# Antibody Fv replacements against a bacterial HicB-like antitoxin

The target is a bacterial protein containing a HicB-like antitoxin domain.

Target sequence: MRYRVIIEQDEDGVFIVECPSLPGCISQGKTREEAIKNIEDAIRGYIESLKAHDEPIPPSITEEVIEVVV

Starting Fv, numbered sequentially along each chain: VH: QVQLVQSGGGLVKPGGSLRLSCAASGFTISLPIMSWIRQAPGKGLEWVSDIDGYKGDTEYADFVKGRLTISRDNVKNSMYLHMNSLRVEDTAVYYCARLLSPVNVWGQGTLVTVSA VL: EIVMTQSPGTLSLSPGETATLSCRASQMIYPKLLAWYQQRRGQAPRLLIYGASYRATDTPDRFRGSGSGTDFILTISRLEPEDFAVYYCQYNRLPRYTFGQGTKLEIK

The two are predicted to dock like this:
Amino acid sequence: MRYRVIIEQDEDGVFIVECPSLPGCISQGKTREEAIKNIEDAIRGYIESLKAHDEPIPPSITEEVIEVVV
Amino acid sequence: QVQLVQSGGGLVKPGGSLRLSCAASGFTISLPIMSWIRQAPGKGLEWVSDIDGYKGDTEYADFVKGRLTISRDNVKNSMYLHMNSLRVEDTAVYYCARLLSPVNVWGQGTLVTVSA
Amino acid sequence: EIVMTQSPGTLSLSPGETATLSCRASQMIYPKLLAWYQQRRGQAPRLLIYGASYRATDTPDRFRGSGSGTDFILTISRLEPEDFAVYYCQYNRLPRYTFGQGTKLEIK
Repeated sequence: MRYRVIIEQDEDGVFIVECPSLPGCISQGKTREEAIKNIEDAIRGYIESLKAHDEPIPPSITEEVIEVVV
Repeated sequence: QVQLVQSGGGLVKPGGSLRLSCAASGFTISLPIMSWIRQAPGKGLEWVSDIDGYKGDTEYADFVKGRLTISRDNVKNSMYLHMNSLRVEDTAVYYCARLLSPVNVWGQGTLVTVSA
Repeated sequence: EIVMTQSPGTLSLSPGETATLSCRASQMIYPKLLAWYQQRRGQAPRLLIYGASYRATDTPDRFRGSGSGTDFILTISRLEPEDFAVYYCQYNRLPRYTFGQGTKLEIK
């Protein structure tokens, strides 16, 4: 399965990564590579928890690019 | 079933050493970030250390730097807290935990008592 | 460094009442890294709320988390006897996880 993630780097250089289609699924790392591996593990755990409790897996999110003239 | 089972601990004199053990079942301990959290008698929760799953990078609270070392054994699917130069203020229940939401698992806790 | 400050320190209520527990961060935080834990006497903590407002598995719907920025609230409606415990907020962000000092919810 493929999941989209949002990656940010805060002022202390920590990478914060979240999976928007899985509410509350977020992780972090000191490097981009660490953060990506940690969010992969968090997504895996999230999905396994949903299956173990017979809960539906949320559908994928849709993306749109909006051009705004300001 | 996802579980963390702790062992080790006990009574030790100041300056002494202990090794706490935390065995995982139902998941591979080297994949997530794993943590040690402590709680002194009648006190709140206090973060002690982490080990990152990716490269095994470690972090320690300032009050334990140089005295406590976290490690893991992937063959035994276990994590350890190596405690040296123990002080009376290190007396606490020590928990191993997987704290990243939404997957959250705590061990049952292990009492460490440092007393003359 | 981010400090999590909980209030009140102790809250004395009767079953059936509503508890409001406060957690304040020393600066703005990511709400999706804010968690609430319950610790009953003699037990390990358990996750109640993650992402400031999402109930963890098996958390009754009488537990509600809210807040943003620096101010976060846990509301427990229709208190049951088993709800009298210590509650911790936590900001789960590297390099260190920051716990609040706890709020003890005790029976009046």

All structures and effects on binding described here come from computation, not experiment.

## Heavy-chain L31I/Y54K with light-chain L94S

This mutant is predicted to bind less well, so the starting design remains the parent. In the parent, heavy-chain Leu31 only grazes the target, while Tyr54 lies against target Glu33, Glu34 and Lys37. Light-chain Leu94 rests on target Gln28 and makes a backbone hydrogen bond to it. Losing ring and leucine surface could be costly, but the mutant has no reliable pose to confirm this.

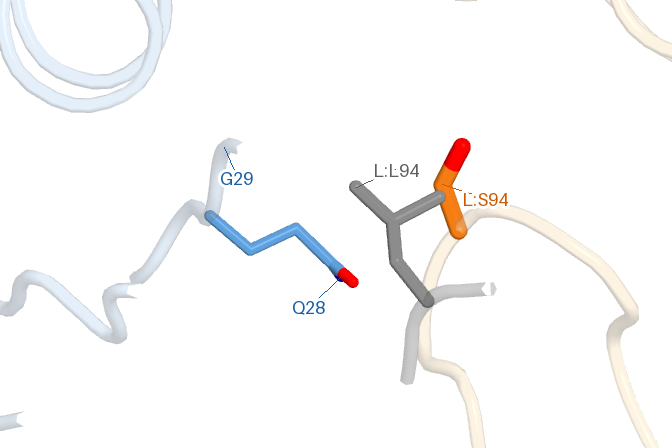
Light-chain L94S near target Gln28 and Gly29, with the old side chain in gray, the new one in orange and target residues in blue. In every panel, a dashed line is a polar contact in that particular model; some don't hold up in repeat predictions, and the text doesn't count them.

## Light-chain L33F

With L33F, the Fv is expected to bind about as before, and the parent stays. Leu33 in CDR-L1 touches target Ile26, and phenylalanine also reaches Ile16, Ser27 and Gln28. There appears to be room for a ring, but the wider contact brings no clear gain.

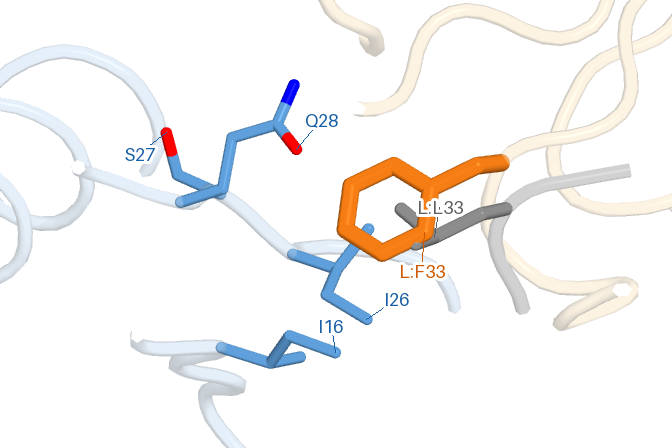
Light-chain L33F with target Ile16, Ile26, Ser27 and Gln28.

## Heavy-chain L31F with light-chain Y54F/R93N

Relative to the parent, these replacements disfavor the modelled complex and are dropped. Light-chain Tyr54 covers target Pro23 and Gly24, and light-chain Arg93 forms salt bridges with target Asp10 and Asp12. Neutral asparagine cannot supply that charge, a plausible cost. With no dependable pose, it cannot be separated from the effects of the two phenylalanines.

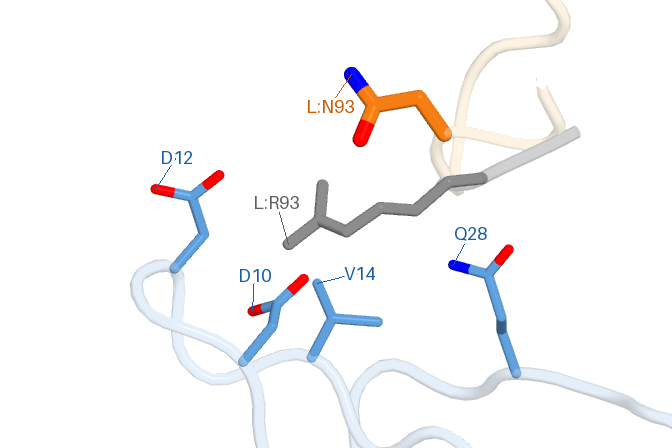
Light-chain R93N with target Asp10, Asp12, Val14 and Gln28.

## Heavy-chain Y54Q with light-chain L33I

This pair seems to hurt predicted binding and is set aside. Glutamine lacks the flat ring that heavy-chain Tyr54 lays on the target helix, and isoleucine changes the shape of the light-chain side chain touching target Ile26. Either could matter, as the mutant's placement is uncertain.

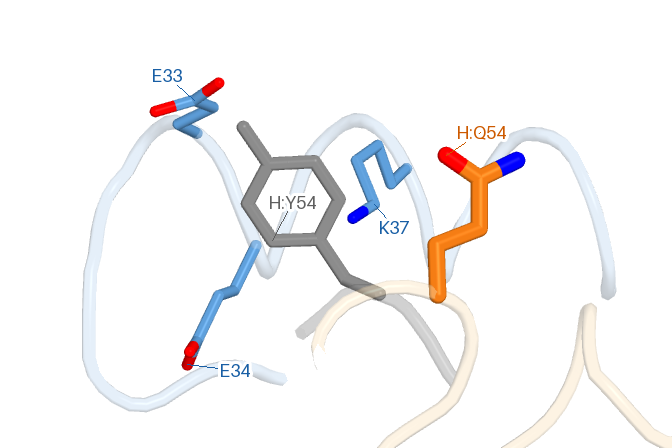
Heavy-chain Y54Q with target Glu33, Glu34 and Lys37.

## Heavy-chain R98K with light-chain K32W

Carrying both replacements, the Fv is predicted to bind more loosely, so the parent stands. Heavy-chain Arg98 pairs with target Asp41, while light-chain Lys32 pairs with target Glu18 and touches Ile26. R98K keeps the charge with shorter reach, and K32W puts a bulky ring beside an acid. No trustworthy pose shows which is responsible.

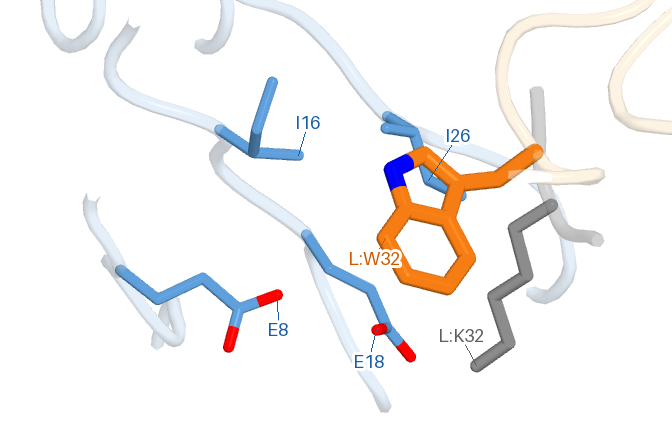
Light-chain K32W with target Glu8, Ile16, Glu18 and Ile26.

## Heavy-chain L31P/L100I with light-chain L94S

Compared with the parent, this mutant looks less likely to form the complex in the predictions, and it is discarded. Heavy-chain Leu31 and Leu100 only brush the target, though proline and isoleucine could reshape their loops. Serine again removes the light-chain leucine beside target Gln28. The pose is unresolved, leaving these explanations tentative.

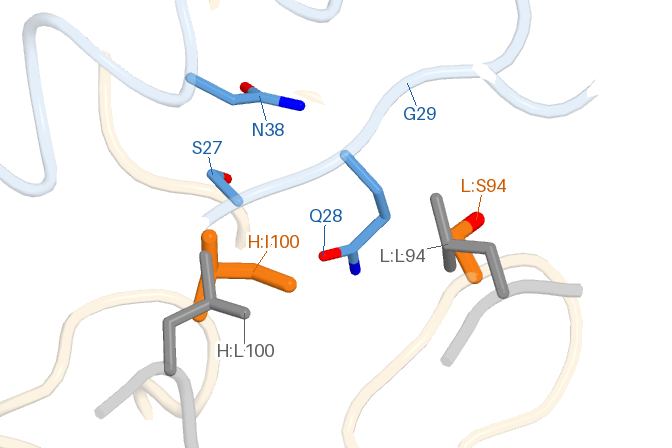
Light-chain L94S and heavy-chain L100I with target Ser27, Gln28, Gly29 and Asn38.

## Heavy-chain Y54N/E59K with light-chain R93H

These replacements are computed to weaken binding and are not kept. Heavy-chain Glu59 forms a salt bridge with target Lys30, so lysine would put like charges together. The heavy-chain Tyr54 ring also goes, and mostly neutral histidine is a poor partner for target Asp10 and Asp12. All are plausible costs, but there is no credible pose to examine.

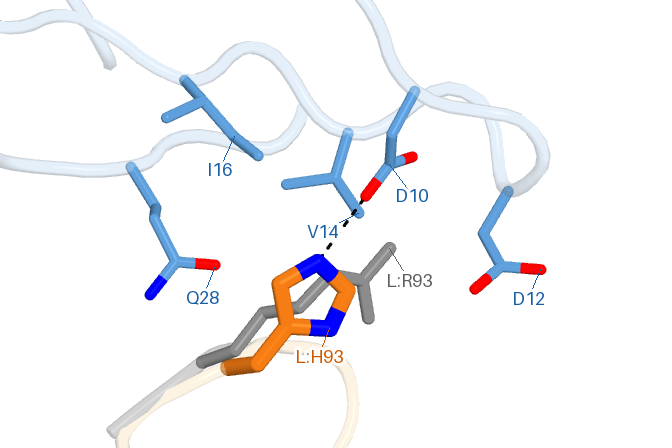
Light-chain R93H with target Asp10, Asp12, Val14, Ile16 and Gln28.

## Light-chain R93K

With R93K alone, the Fv is predicted to bind more tightly, and this mutant becomes the parent. Arg93 in CDR-L3 bridges target Asp10 and Asp12 and touches Val14. Lysine keeps the Asp10 salt bridge and lies against Ile16 instead. Its slimmer chain may fit better while preserving the positive charge, despite losing the Asp12 pairing.

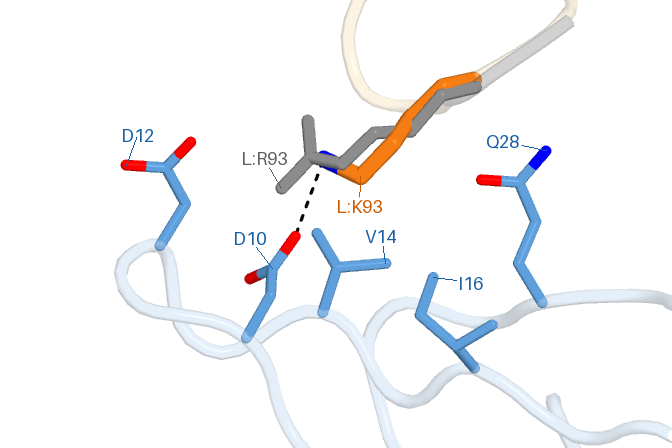
Light-chain R93K with target Asp10, Asp12, Val14, Ile16 and Gln28.

## Heavy-chain L31A with light-chain Y30R

Relative to the parent, this pair favors the modelled complex and is carried forward. Light-chain Tyr30 rests on target Ile16, whereas arginine forms a salt bridge with Glu8 on the same acidic face. Heavy-chain Leu31, which in this parent sits against target Asp41, shrinks to an alanine that hardly reaches it.

Heavy-chain Lys55 and Asp57 also gain contact with target Glu34, and light-chain Lys93 picks up target Asp12. The Glu8 salt bridge is an attractive explanation, but neither replacement is tested alone.

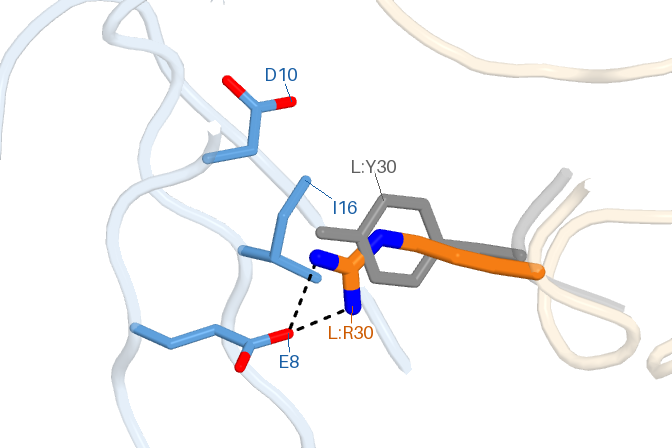
Light-chain Y30R with target Glu8, Asp10 and Ile16.

## Light-chain R30S/Y50F

R30S/Y50F appears to harm predicted binding, and the parent is retained. Serine gives up the salt bridge to target Glu8 and makes no steady contact, while framework position 50 touches target Gly24 with either ring. Heavy-chain contacts with target Glu34 fall away, as does that of light-chain Lys93 with target Ile16. Losing Arg30 seems the likelier cause.

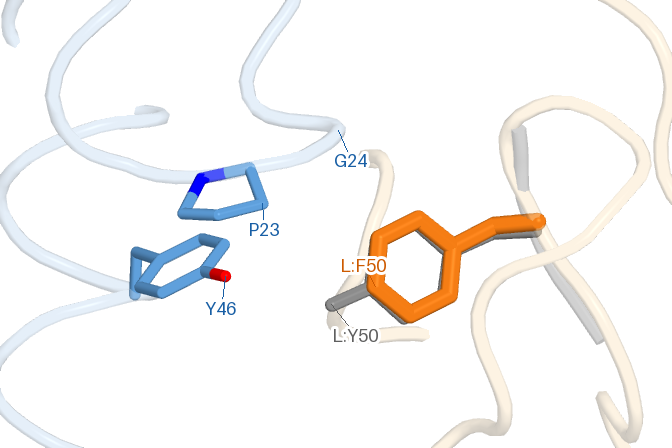
Light-chain Y50F with target Pro23, Gly24 and Tyr46.

## Heavy-chain A31K/D52N/T58K

With these replacements, the Fv is expected to hold the target more loosely, so they are left behind. Asn52 relieves the like-charge approach of Asp52 to target Glu34 and hydrogen-bonds to it, but loses the bond to target Asn38. Lys58 lacks the backbone hydrogen bond from Thr58 to target Lys30, and Lys31 only skims target Asp41. Neighboring CDR-H2 contacts also disappear, suggesting that the loop's fit outweighs the charge relief.

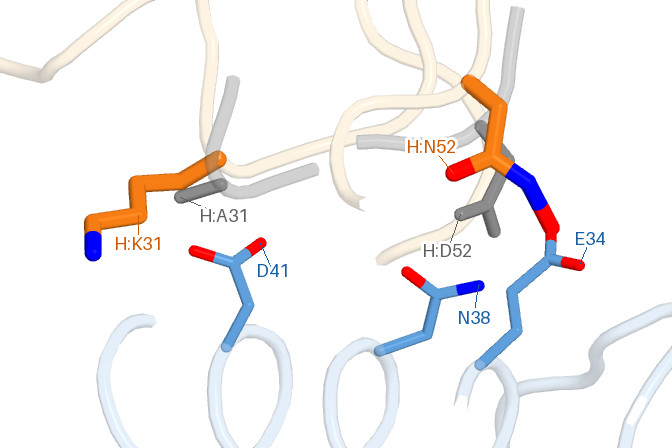
Heavy-chain D52N and A31K with target Glu34, Asn38 and Asp41.

## Heavy-chain A31H with light-chain R30Y/K93R

Against the parent, this mutant strongly disfavors the predicted complex and is rejected. It has no reliable pose. The light-chain replacements restore the starting residues, removing the arginine that pairs with target Glu8 and undoing R93K. Only heavy-chain His31 distinguishes it from the starting design, which does have a pose, so histidine may be poorly tolerated there.

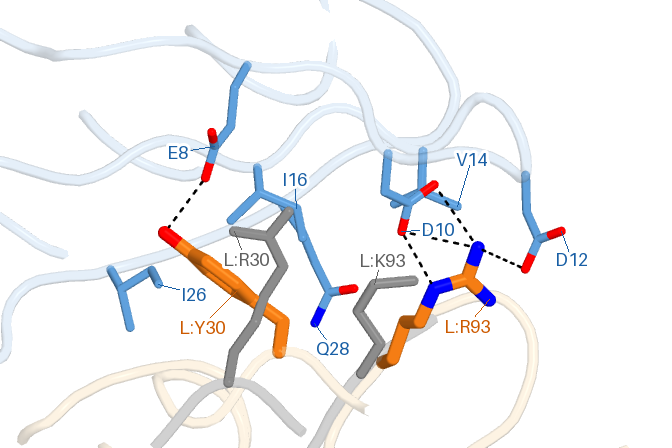
Light-chain K93R and R30Y with target Glu8, Asp10, Asp12, Val14, Ile16, Ile26 and Gln28.

## Light-chain R30N/K93R

R30N/K93R lowers predicted binding, and the parent is unchanged. Asn30 loses the salt bridge to target Glu8 and scarcely meets Ile16. Arg93 keeps both aspartate salt bridges but shifts from target Ile16 to Val14, which light-chain Leu94 no longer touches. Some CDR-H2 contacts go too. This fits a preference for Arg30 and Lys93 without dividing the loss between them.

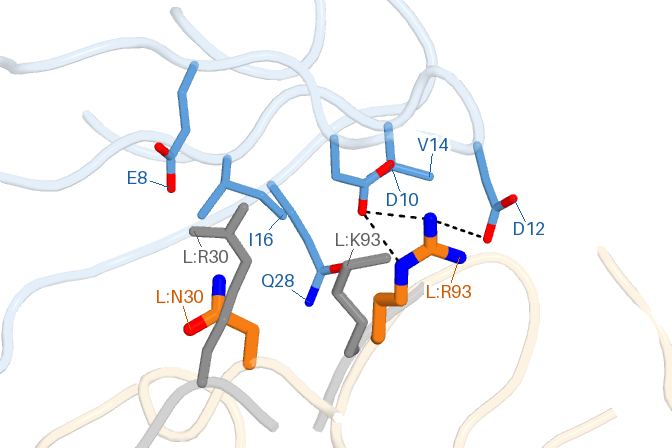
Light-chain K93R and R30N with target Glu8, Asp10, Asp12, Val14, Ile16 and Gln28.

## Heavy-chain K55G with light-chain K32N/Y50F

With this combination, the Fv is predicted to bind more tightly, making it the new parent. Light-chain Asn32 trades a salt bridge to target Glu18 for a hydrogen bond and still touches Ile26. Light-chain Phe50 now reaches target Tyr46 as well as Gly24, a contact absent in R30S/Y50F.

Heavy-chain Gly55 gives up most contact with target Glu34, and heavy-chain Arg98 loses its salt bridge to target Asp41. Closer aromatic packing may outweigh these losses, though the gain belongs to the replacements jointly.

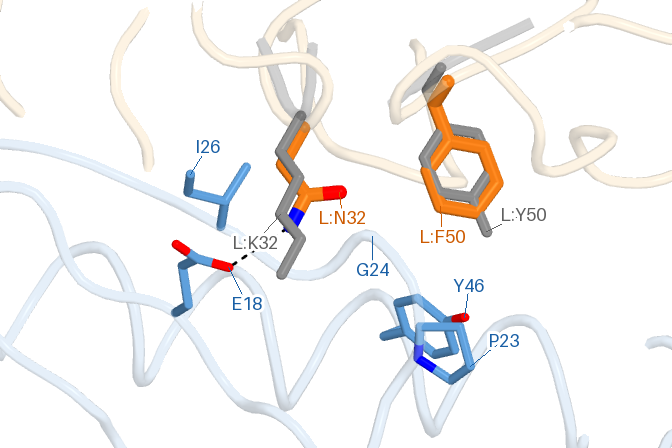
Light-chain Y50F and K32N with target Glu18, Pro23, Gly24, Ile26 and Tyr46.

## Heavy-chain D57T with light-chain L94Y

Relative to the parent, this pair disfavors the computed complex and is not taken up. Heavy-chain Thr57 replaces a like-charge approach to target Glu34 with a hydrogen bond but loses packing against Lys30 and Glu34. Light-chain Tyr94 keeps its contacts with target Val14 and Gln28 and exchanges Gly29 for Lys30. These mixed changes do not clearly explain the decline.

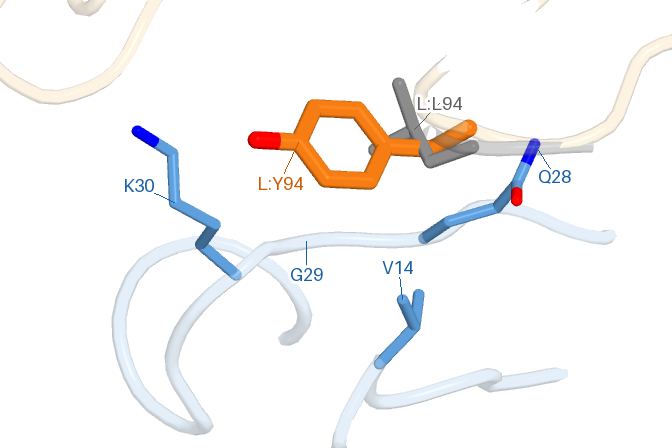
Light-chain L94Y with target Val14, Gln28, Gly29 and Lys30.

## Light-chain F50V

F50V is predicted to hurt binding severely, so Phe50 stays. Valine still touches target Gly24 but no longer reaches Tyr46. Light-chain Asn32 also loses its hydrogen bond to target Glu18, and Lys93 its contact with target Ile16. The ring probably both fills this site and helps seat the light chain.

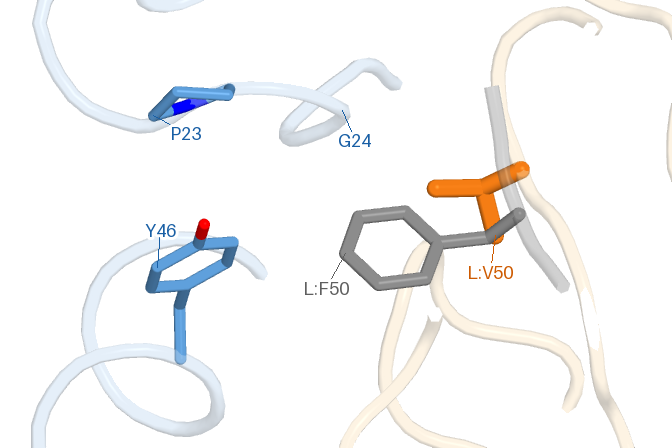
Light-chain F50V with target Pro23, Gly24 and Tyr46.

## The best design

The best design carries heavy-chain L31A/K55G and light-chain Y30R/K32N/Y50F/R93K. Its predicted binding is far better than that of the starting Fv, with moderate confidence in the modelled interface.

Final sequence: VH: QVQLVQSGGGLVKPGGSLRLSCAASGFTISAPIMSWIRQAPGKGLEWVSDIDGYGGDTEYADFVKGRLTISRDNVKNSMYLHMNSLRVEDTAVYYCARLLSPVNVWGQGTLVTVSA VL: EIVMTQSPGTLSLSPGETATLSCRASQMIRPNLLAWYQQRRGQAPRLLIFGASYRATDTPDRFRGSGSGTDFILTISRLEPEDFAVYYCQYNKLPRYTFGQGTKLEIK

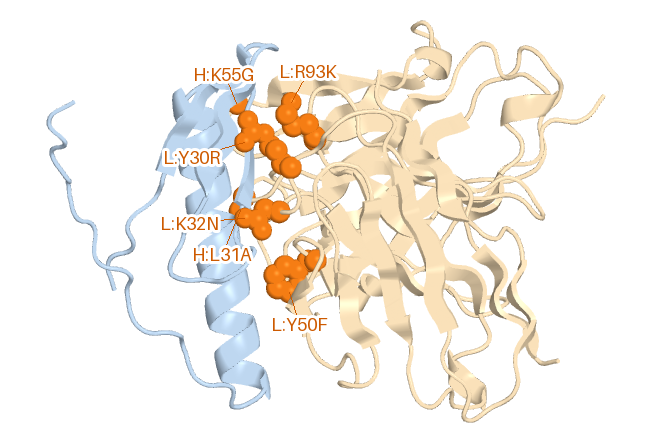
The whole final complex, with the target pale blue, the Fv pale orange and side chains that differ from the start as orange spheres.

## What the target wants from a binder

The predictions favor positive light-chain residues facing target Glu8, Asp10 and Asp12: arginine at 30 and lysine at 93, both also touching target Ile16 in the best design. They favor a ring at light-chain 50, against target Gly24 and Tyr46. Positions 93 and 50 have the firmest support, from single replacements.

Elsewhere on the light chain, the favored design has a polar residue at 32 for target Glu18, Leu94 beside target Val14 and Gln28, and Tyr54 over target Pro23 and Gly24. Leucine and phenylalanine serve about equally at 33. On the heavy chain, it keeps Tyr54 against the target helix, Asp52 bonded to target Asn38, Glu59 paired with target Lys30 and a small residue at 31. Support for these choices comes mostly from combined mutants.

The predictions argue against shrinking light-chain Phe50 to valine and, less directly, against neutral residues at light-chain 30 or 93 and histidine at heavy-chain 31. Neither mutant that removes an aspartate near target Glu34 improves, and a wider contact or an extra salt bridge does not by itself mean tighter predicted binding.